A phenylalanine on one strand of the septation regulator SpoVG lay against both CDR1 and CDR2 of the starting nanobody, while CDR3 ran along the adjoining stretch of the target. Structures and outcomes alike were computed, so every statement about binding is a prediction from a modeled interface.

Target sequence: MTITDIKIRKLIDEGKVRAVVSVTFDDSLVCHDIRVIAGEQREFIATPSRRTSDGTFIDIVHPINSAFRTFLEESVLKAYHEELDRRSQQQAPGE

Starting nanobody, numbered sequentially along the chain: QVQLVESGGGSVQAGGSLRLSCAASGYTYYISAMGWFRQAPGKEREGVAALDIFQDEIYYADSVKGRFTVSLDNAKNTVYLQMNSLKPEDTALYYCAAQPVNGGGGPSGRRPLYWGQGTQVTVSA

Computed backbone of the complex, before any changes:
């Protein structure tokens, strides 16, 4: 399974959630609402969830093994930081 | 490990209001959802209100919609339940609950729950 596109839909400057991301797999399947989270010691990703009738939340699209979770997370975090760099290069110095 | 400490329970007359608080401590950056459950004597425990912190999703049971509001103070790692227009039917032991991030260990999307000790709410007619 290959990641063929990553799109940073929204950047968020405050709080735990830092970005909302869409990932396309094999040019064939898109997963929306993957989020970049600022953890205490490192950034990580959160996968889409839905609420259940019993008042809890479940993940609806998510990695099922650690190898793929690591690959997806590193790919998304790389794209997130590239987008941060791109936006900082667009902003001229404040003079 | 996450520890949950509830407060704000008590007795009130019907039509009154109470505000419950639940402070989380420990490994709190990995808490992805927080919320409230309740259990009345002789009844099953039921979900009342919850937030998915990372997906910005909110749940309310139908019986409390429009009367109860769940909110989060991220700086204090504290979830609140504002309970307005209370009815005798709201009398229950109210539990705070938290769900961690799913670690990706299998095909199930279910996340485990951490529980507080509960705080009693009593609404008299």
């Amino acid at each position: 399974m290959t990641i063929t596109d990553i799109k940073i839909r929204k950047l968020i400057d405050e709080g735990k959630v830092r970005a909302v991301v869409s990932v396309t797999f094999d040019d064939s399947l898109v997963c929306h609402d993957i989020r970049v989270i600022a953890g205490e010691q490192r950034e990580f990703i959160a996968t889409p969830s839905r609420r259940t009738s019993d008042g809890t939340f479940i993940d609806i699209v998510h990695p099922i093994n650690s190898a793929f979770r690591t690959f997806l997370e590193e790919s998304v975090l790389k794209a997130y930081h590239e987008e941060l760099d791109r936006r900082s290069q667009q902003q001229a110095p404040g003079e | 490990q996450v520890q949950l400490v509830e407060s704000g329970g008590g007795s009130v007359q019907a039509g009154g209001s109470l505000r419950l608080s639940c402070a989380a401590s420990g490994y709190t950056y990995y808490i992805s959802a927080m919320g409230w459950f309740r259990q009345a004597p002789g009844k099953e425990r039921e979900g009342v209100a919850a937030l998915d912190i990372f997906q910005d999703e909110i749940y309310y049971a139908d019986s409390v919609k429009g009367r109860f509001t769940v909110s989060l103070d991220n700086a204090k790692n504290t979830v609140y339940l504002q309970m307005n227009s209370l009815k005798p039917e709201d009398t229950a032991l109210y539990y705070c609950a938290a769900q961690p991030v799913n670690g990706g260990g299998g095909p199930s999307g279910r996340r485990p729950l951490y529980w507080g000790q509960g705080t009693q709410v009593t609404v008299s007619a």

The first design put N102D and G103R into CDR3 and was predicted to be neutral. The binder's N102 had hydrogen-bonded to the target's D59, whereas aspartate set like charges together. The new arginine gained a backbone hydrogen bond to the target's R69 but sat near the positive R42. Gains and losses may have canceled, and the start remained the running best.

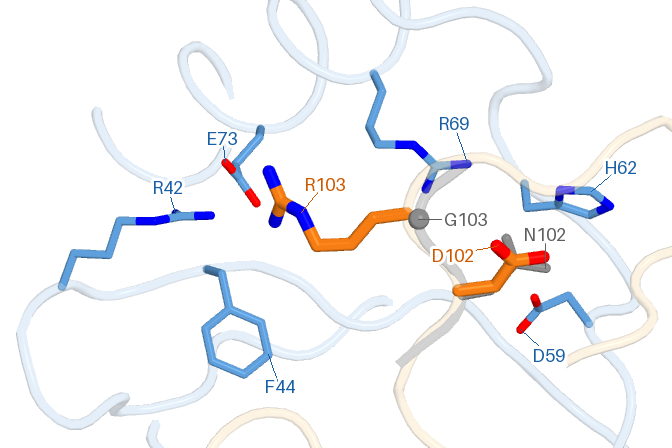
N102D and G103R near the target's R42, D59 and R69, with old side chains gray, new ones orange and target residues blue. Only one of the repeated predictions is pictured each time, with dashes for its possible hydrogen bonds; the text counts only contacts that most of the models share.

With G103L and G104L in CDR3, computed binding went up. The glycines had offered little beyond a backbone hydrogen bond to the target's N65. Leucine 103 lay against the target's R69 and bonded to it through the backbone, while leucine 104 covered N65 and S66. The added buried surface probably helped, and both mutations were kept.

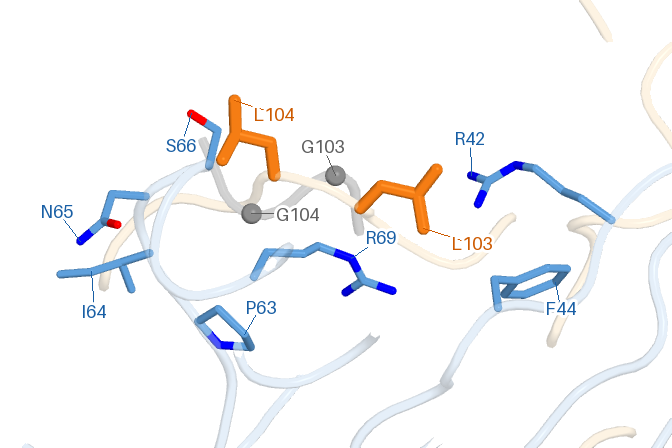
G103L and G104L beside the target's N65, S66 and R69.

D52N in CDR2, with P100L and G106S in CDR3, was predicted to improve binding. Aspartate 52 had only rested on the target's F57 in the running best; asparagine did so too and hydrogen-bonded to S49. An uncharged amide may be easier to bury beside a ring. Positions 100 and 106 made little contact before or after. All three were carried forward, their separate effects unknown.

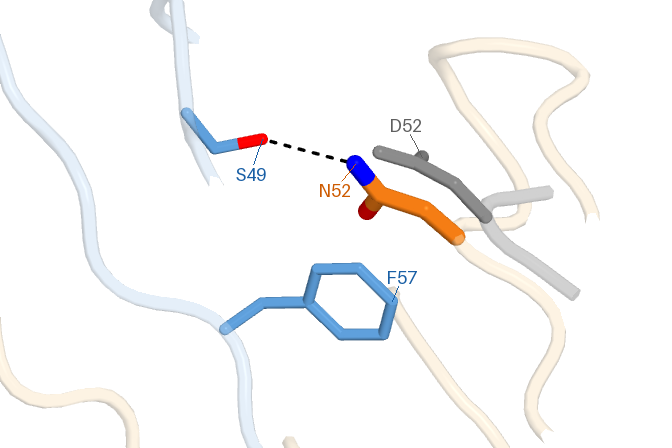
D52N with the target's S49 and F57.

F54Y in CDR2 and P107L in CDR3 were predicted to be strongly deleterious and were dropped. The binder's F54 had nestled among the target's K16, V17, I37, F44 and A46, but tyrosine packed only against I37 and A46. Its hydroxyl may fit poorly in this largely nonpolar patch. Leucine 107 touched the target's I64 as proline had.

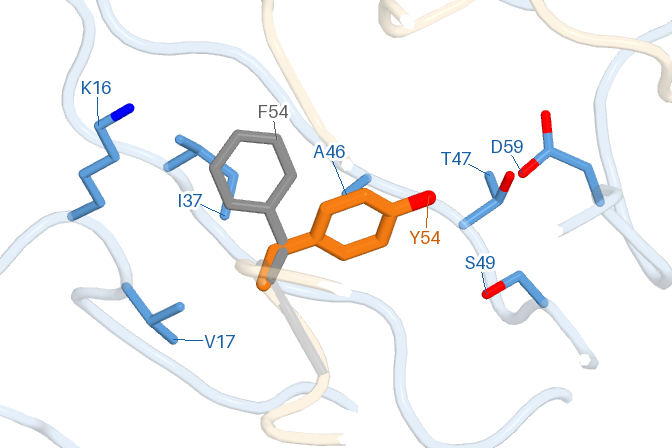
F54Y among the target's K16, V17, I37 and A46.

Computed binding held steady with T28E in CDR1 and P107E in CDR3, so neither was kept. Glutamate 28 only grazed the target's K16, and glutamate 107 gave up proline's packing on I64. Both positions appeared peripheral.

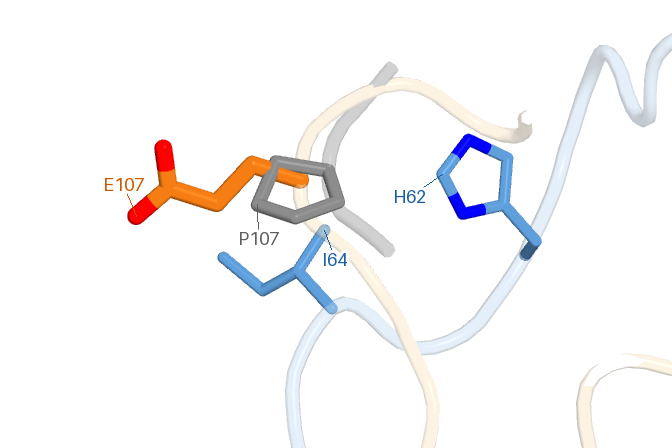
P107E near the target's H62 and I64.

The CDR3 pair V101F and G109Y was predicted to be neutral. Phenylalanine extended valine's contact with the target's F44 to A46. Tyrosine retained glycine's backbone bond to the target's D59 and added packing there and on I58. Contacts lost elsewhere may have offset these gains, and the running best stood.

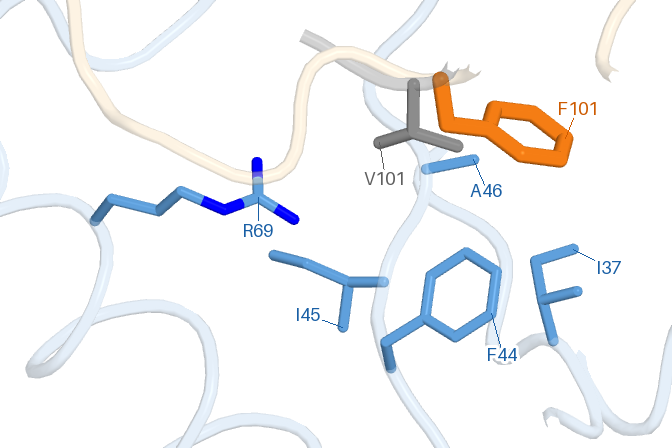
V101F beside the target's F44 and A46.

Y29Q and A33P, both in CDR1, were predicted to boost binding. Tyrosine had leaned on the target's E40, whereas glutamine fitted against G39 and Q41, hydrogen-bonding to the backbone of E40 and Q41 and to the Q41 side chain. An amide plausibly suits such a polar loop. Proline preserved alanine's contact with the target's F57 and may have stiffened CDR1. This design became the running best.

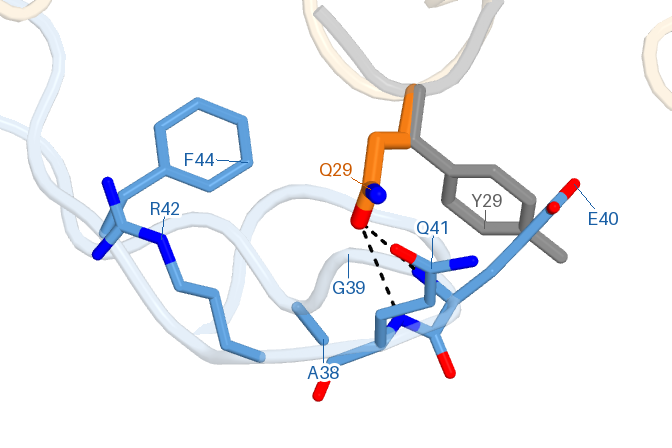
Y29Q at the target's G39, E40 and Q41.

Computed binding went down sharply with Y59A in CDR2 and Q99L in CDR3, and both were discarded. Alanine hardly reached the target's R51, on which tyrosine had rested. Leucine still touched the target's F57 but could not reproduce glutamine's hydrogen bond to its backbone. The nanobody shifted, suggesting that an anchor had been lost.

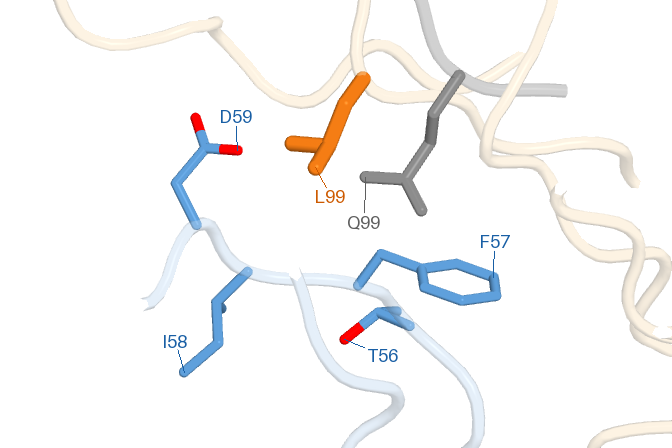
Q99L along the target's T56, F57 and I58.

Y30L in CDR1, A50S in CDR2 and R110Q in CDR3 were predicted to impair binding severely. The binder's Y30 had hydrogen-bonded to the target's R42 and packed against F44; leucine met K16 instead. Serine exchanged alanine's contact with the target's F57 for a bond to the G55 backbone, while position 110 stayed marginal. Losing contact with both rings was a likely cost, and none was kept.

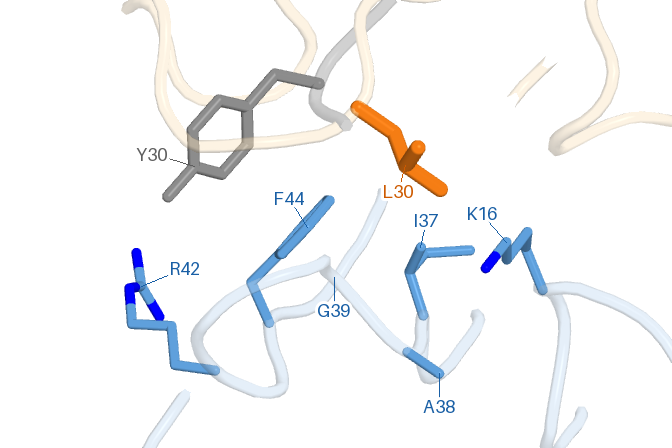
Y30L with the target's K16, R42 and F44.

Y59R in CDR2, together with L103I in CDR3, was predicted to diminish binding. Arginine lay against the target's R51 as tyrosine had, but brought a like charge that probably repelled it. Isoleucine, like leucine in the running best, only skimmed the target's R42 and R69. The pair was set aside.

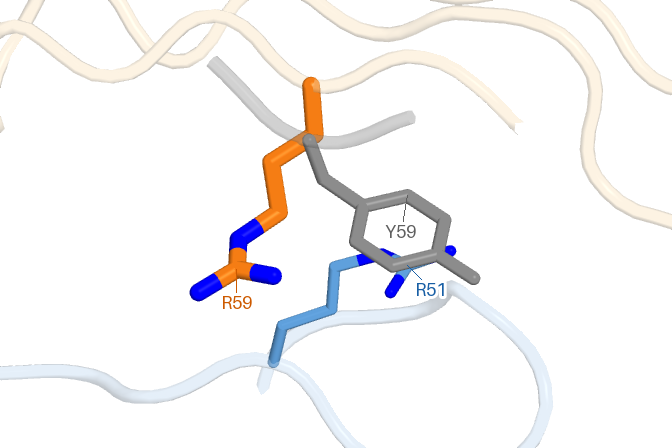
Y59R next to the target's R51.

F54L in CDR2 and L113M in CDR3 were predicted to be deleterious and were not kept. Leucine 54 still reached the target's K16 and I37 but lost F44 and A46, apparently too small to span the patch. Methionine took over leucine's contact with the target's T56.

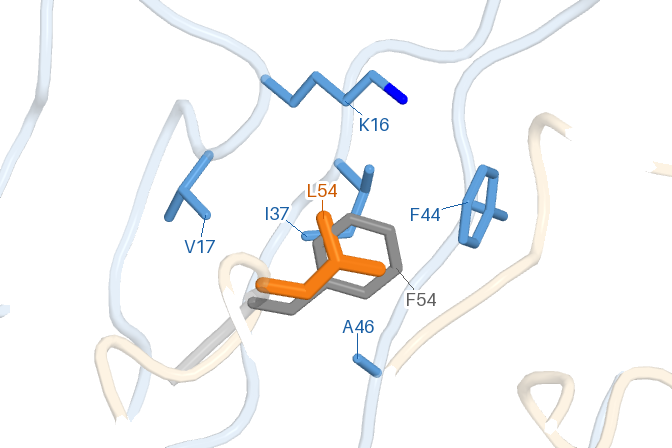
F54L among the target's K16, I37, F44 and A46.

Q29E in CDR1 and S108R in CDR3 left computed binding essentially unchanged, and the running best stayed. Glutamate preserved glutamine's bonds to the backbone of the target's E40 and Q41, despite the nearby charge of E40. Arginine 108, like serine, made only glancing contact.

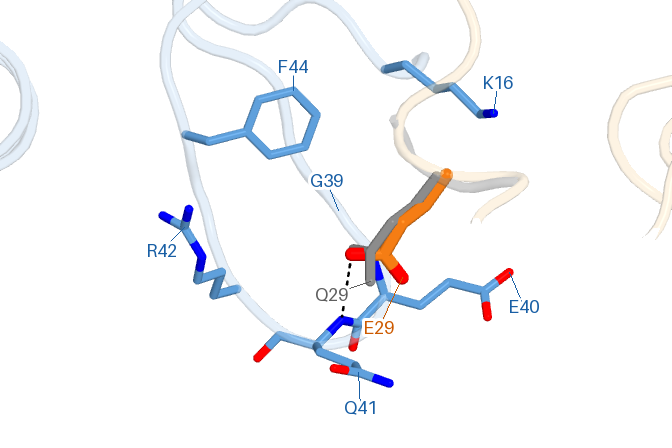
Q29E at the target's G39, E40 and Q41.

For A50N in CDR2 with S106Y in CDR3, computed binding went down steeply, and both were dropped. Asparagine, like serine earlier, abandoned the target's F57 for the G55 backbone. In the running best, S106 had come to form backbone hydrogen bonds with the target's H62 and P63, which tyrosine lost. Either loss could have been responsible.

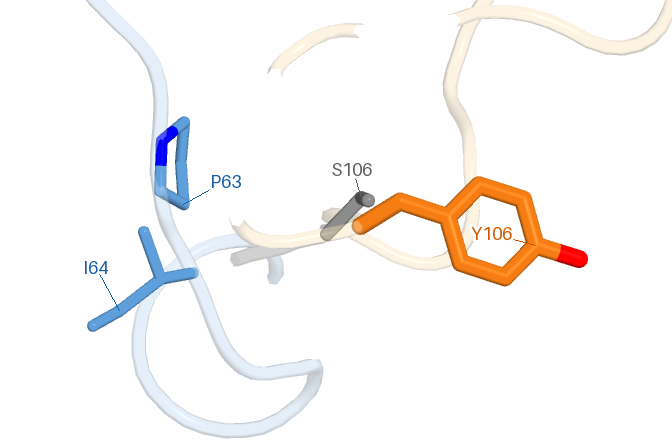
S106Y near the target's P63 and I64.

The predicted effect of Q29D in CDR1 and L104I in CDR3 was neutral, so neither was adopted. Aspartate also bonded to the backbone of the target's E40 and Q41, suggesting that these bonds mattered more than charge. Isoleucine kept leucine's backbone bond to the target's S66 but not its packing.

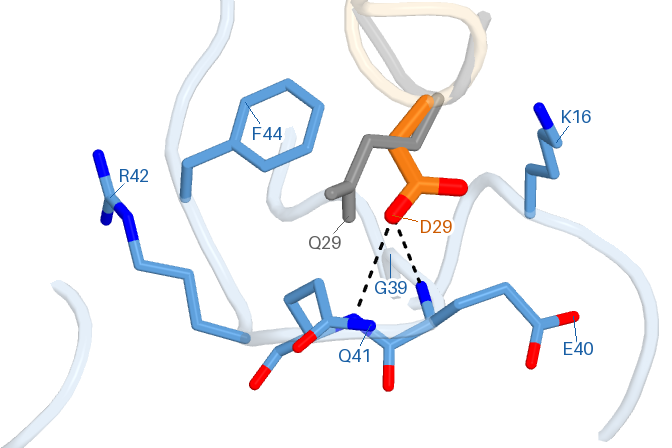
Q29D at the target's G39, E40 and Q41.

D56Q and Y59V in CDR2, plus G109A in CDR3, were predicted to be neutral and were left behind. Glutamine replaced aspartate's salt bridge to the target's R35 with a hydrogen bond and touched V17. Valine still packed against the target's R51, so a ring seemed dispensable there. Alanine maintained glycine's backbone bond to the target's D59.

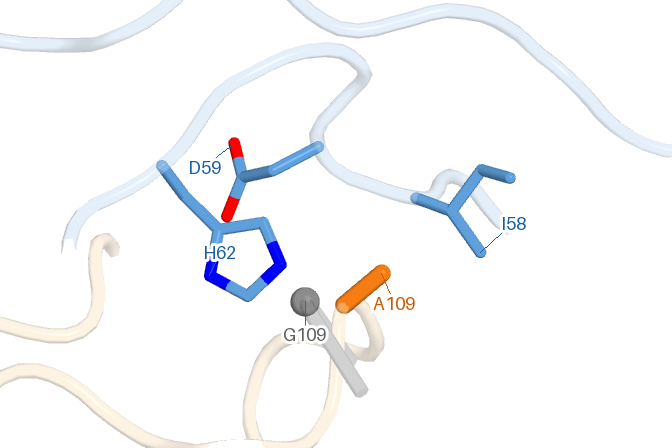
G109A beside the target's I58, D59 and H62.

Combining Y30A in CDR1, F54Y in CDR2 and V101D in CDR3 was predicted to diminish binding greatly. Alanine lost the hold on the target's R42 and F44, and tyrosine 54 lost K16. Aspartate left the target's F44 for a salt bridge with R69, apparently too little to compensate for the lost packing. All were discarded.

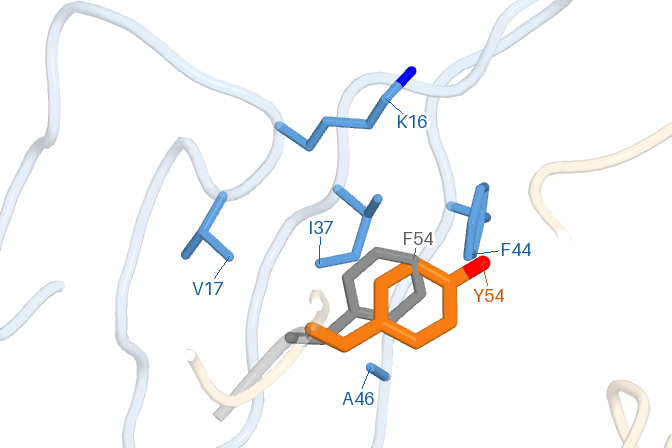
F54Y among the target's K16, I37, F44 and A46.

T28N in CDR1, Q55R in CDR2 and S106M in CDR3 were predicted to be highly deleterious and were dropped. Position 28 lost its faint contact with the target's K16. Arginine 55, replacing a loosely engaged glutamine, formed a salt bridge with the target's D33 but approached the positive R35. Methionine, like tyrosine earlier, lost the backbone bonds to the target's H62 and P63, hinting that bulk disturbs this part of CDR3.

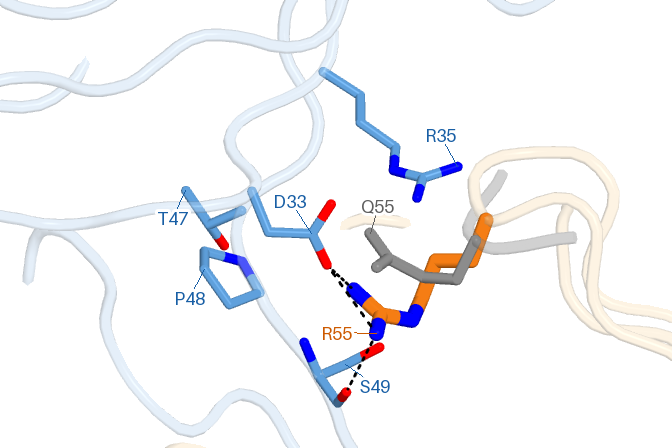
Q55R with the target's D33, R35 and S49.

D56L in CDR2, with G109E and R111S in CDR3, was predicted to impair binding heavily, and none was kept. Leucine touched the target's V17 but gave up the salt bridge to R35. Glutamate retained glycine's backbone bond and packed on the target's I58. Serine lost arginine's salt bridge to the target's D59 and its bond to the T47 backbone. Removing both charge pairs probably contributed.

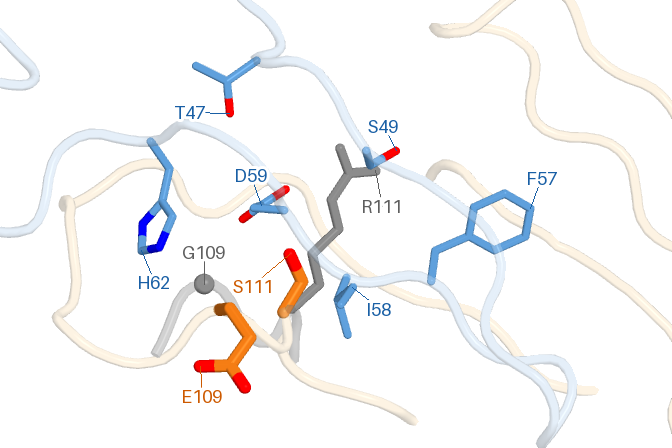
G109E and R111S near the target's T47, I58 and D59.

The overall best design carried Y29Q, A33P, D52N, P100L, G103L, G104L and G106S. Its computed binding was far above that of the start, and its interface was predicted with confidence.

Final sequence: QVQLVESGGGSVQAGGSLRLSCAASGYTQYISPMGWFRQAPGKEREGVAALNIFQDEIYYADSVKGRFTVSLDNAKNTVYLQMNSLKPEDTALYYCAAQLVNLLGSPSGRRPLYWGQGTQVTVSA

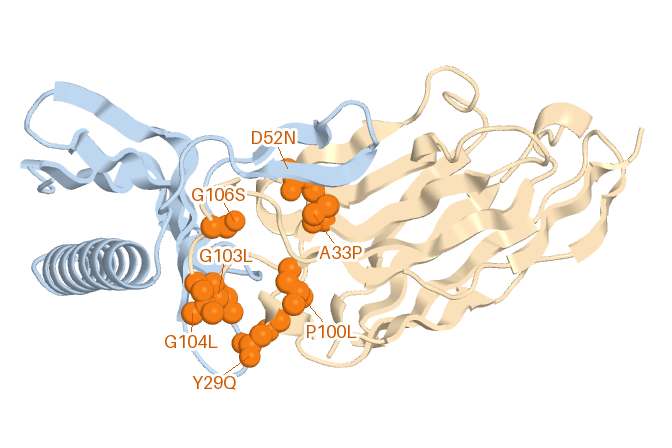
The whole final complex, with the target pale blue, the binder pale orange and side chains that differ from the start as orange spheres.

Overall, the predictions favored covering the target's two exposed rings. Around the target's F57, they favored compact nonpolar residues at binder positions 33 and 50, with amides at 52 and 99 bonding to the target's S49 and F57 backbone. Around the target's F44, they favored phenylalanine at binder position 54, tyrosine at 30 and a hydrophobic residue at 101.

At the edges, the models preferred a hydrogen-bonding side chain at binder position 29 for the target's E40–Q41 loop, aliphatic residues at 103 and 104 near its helix, and a small residue at 106. They also favored the binder's R111 opposite the target's D59, and aspartate or glutamine at 56 facing the target's R35.

The predictions argued against polar residues at binder position 50, tyrosine or leucine at 54, bulk at 106, removing the ring at 30, and positive charge beside the target's R35 or R51. Because mutations were tested in groups, each of these preferences remained an inference.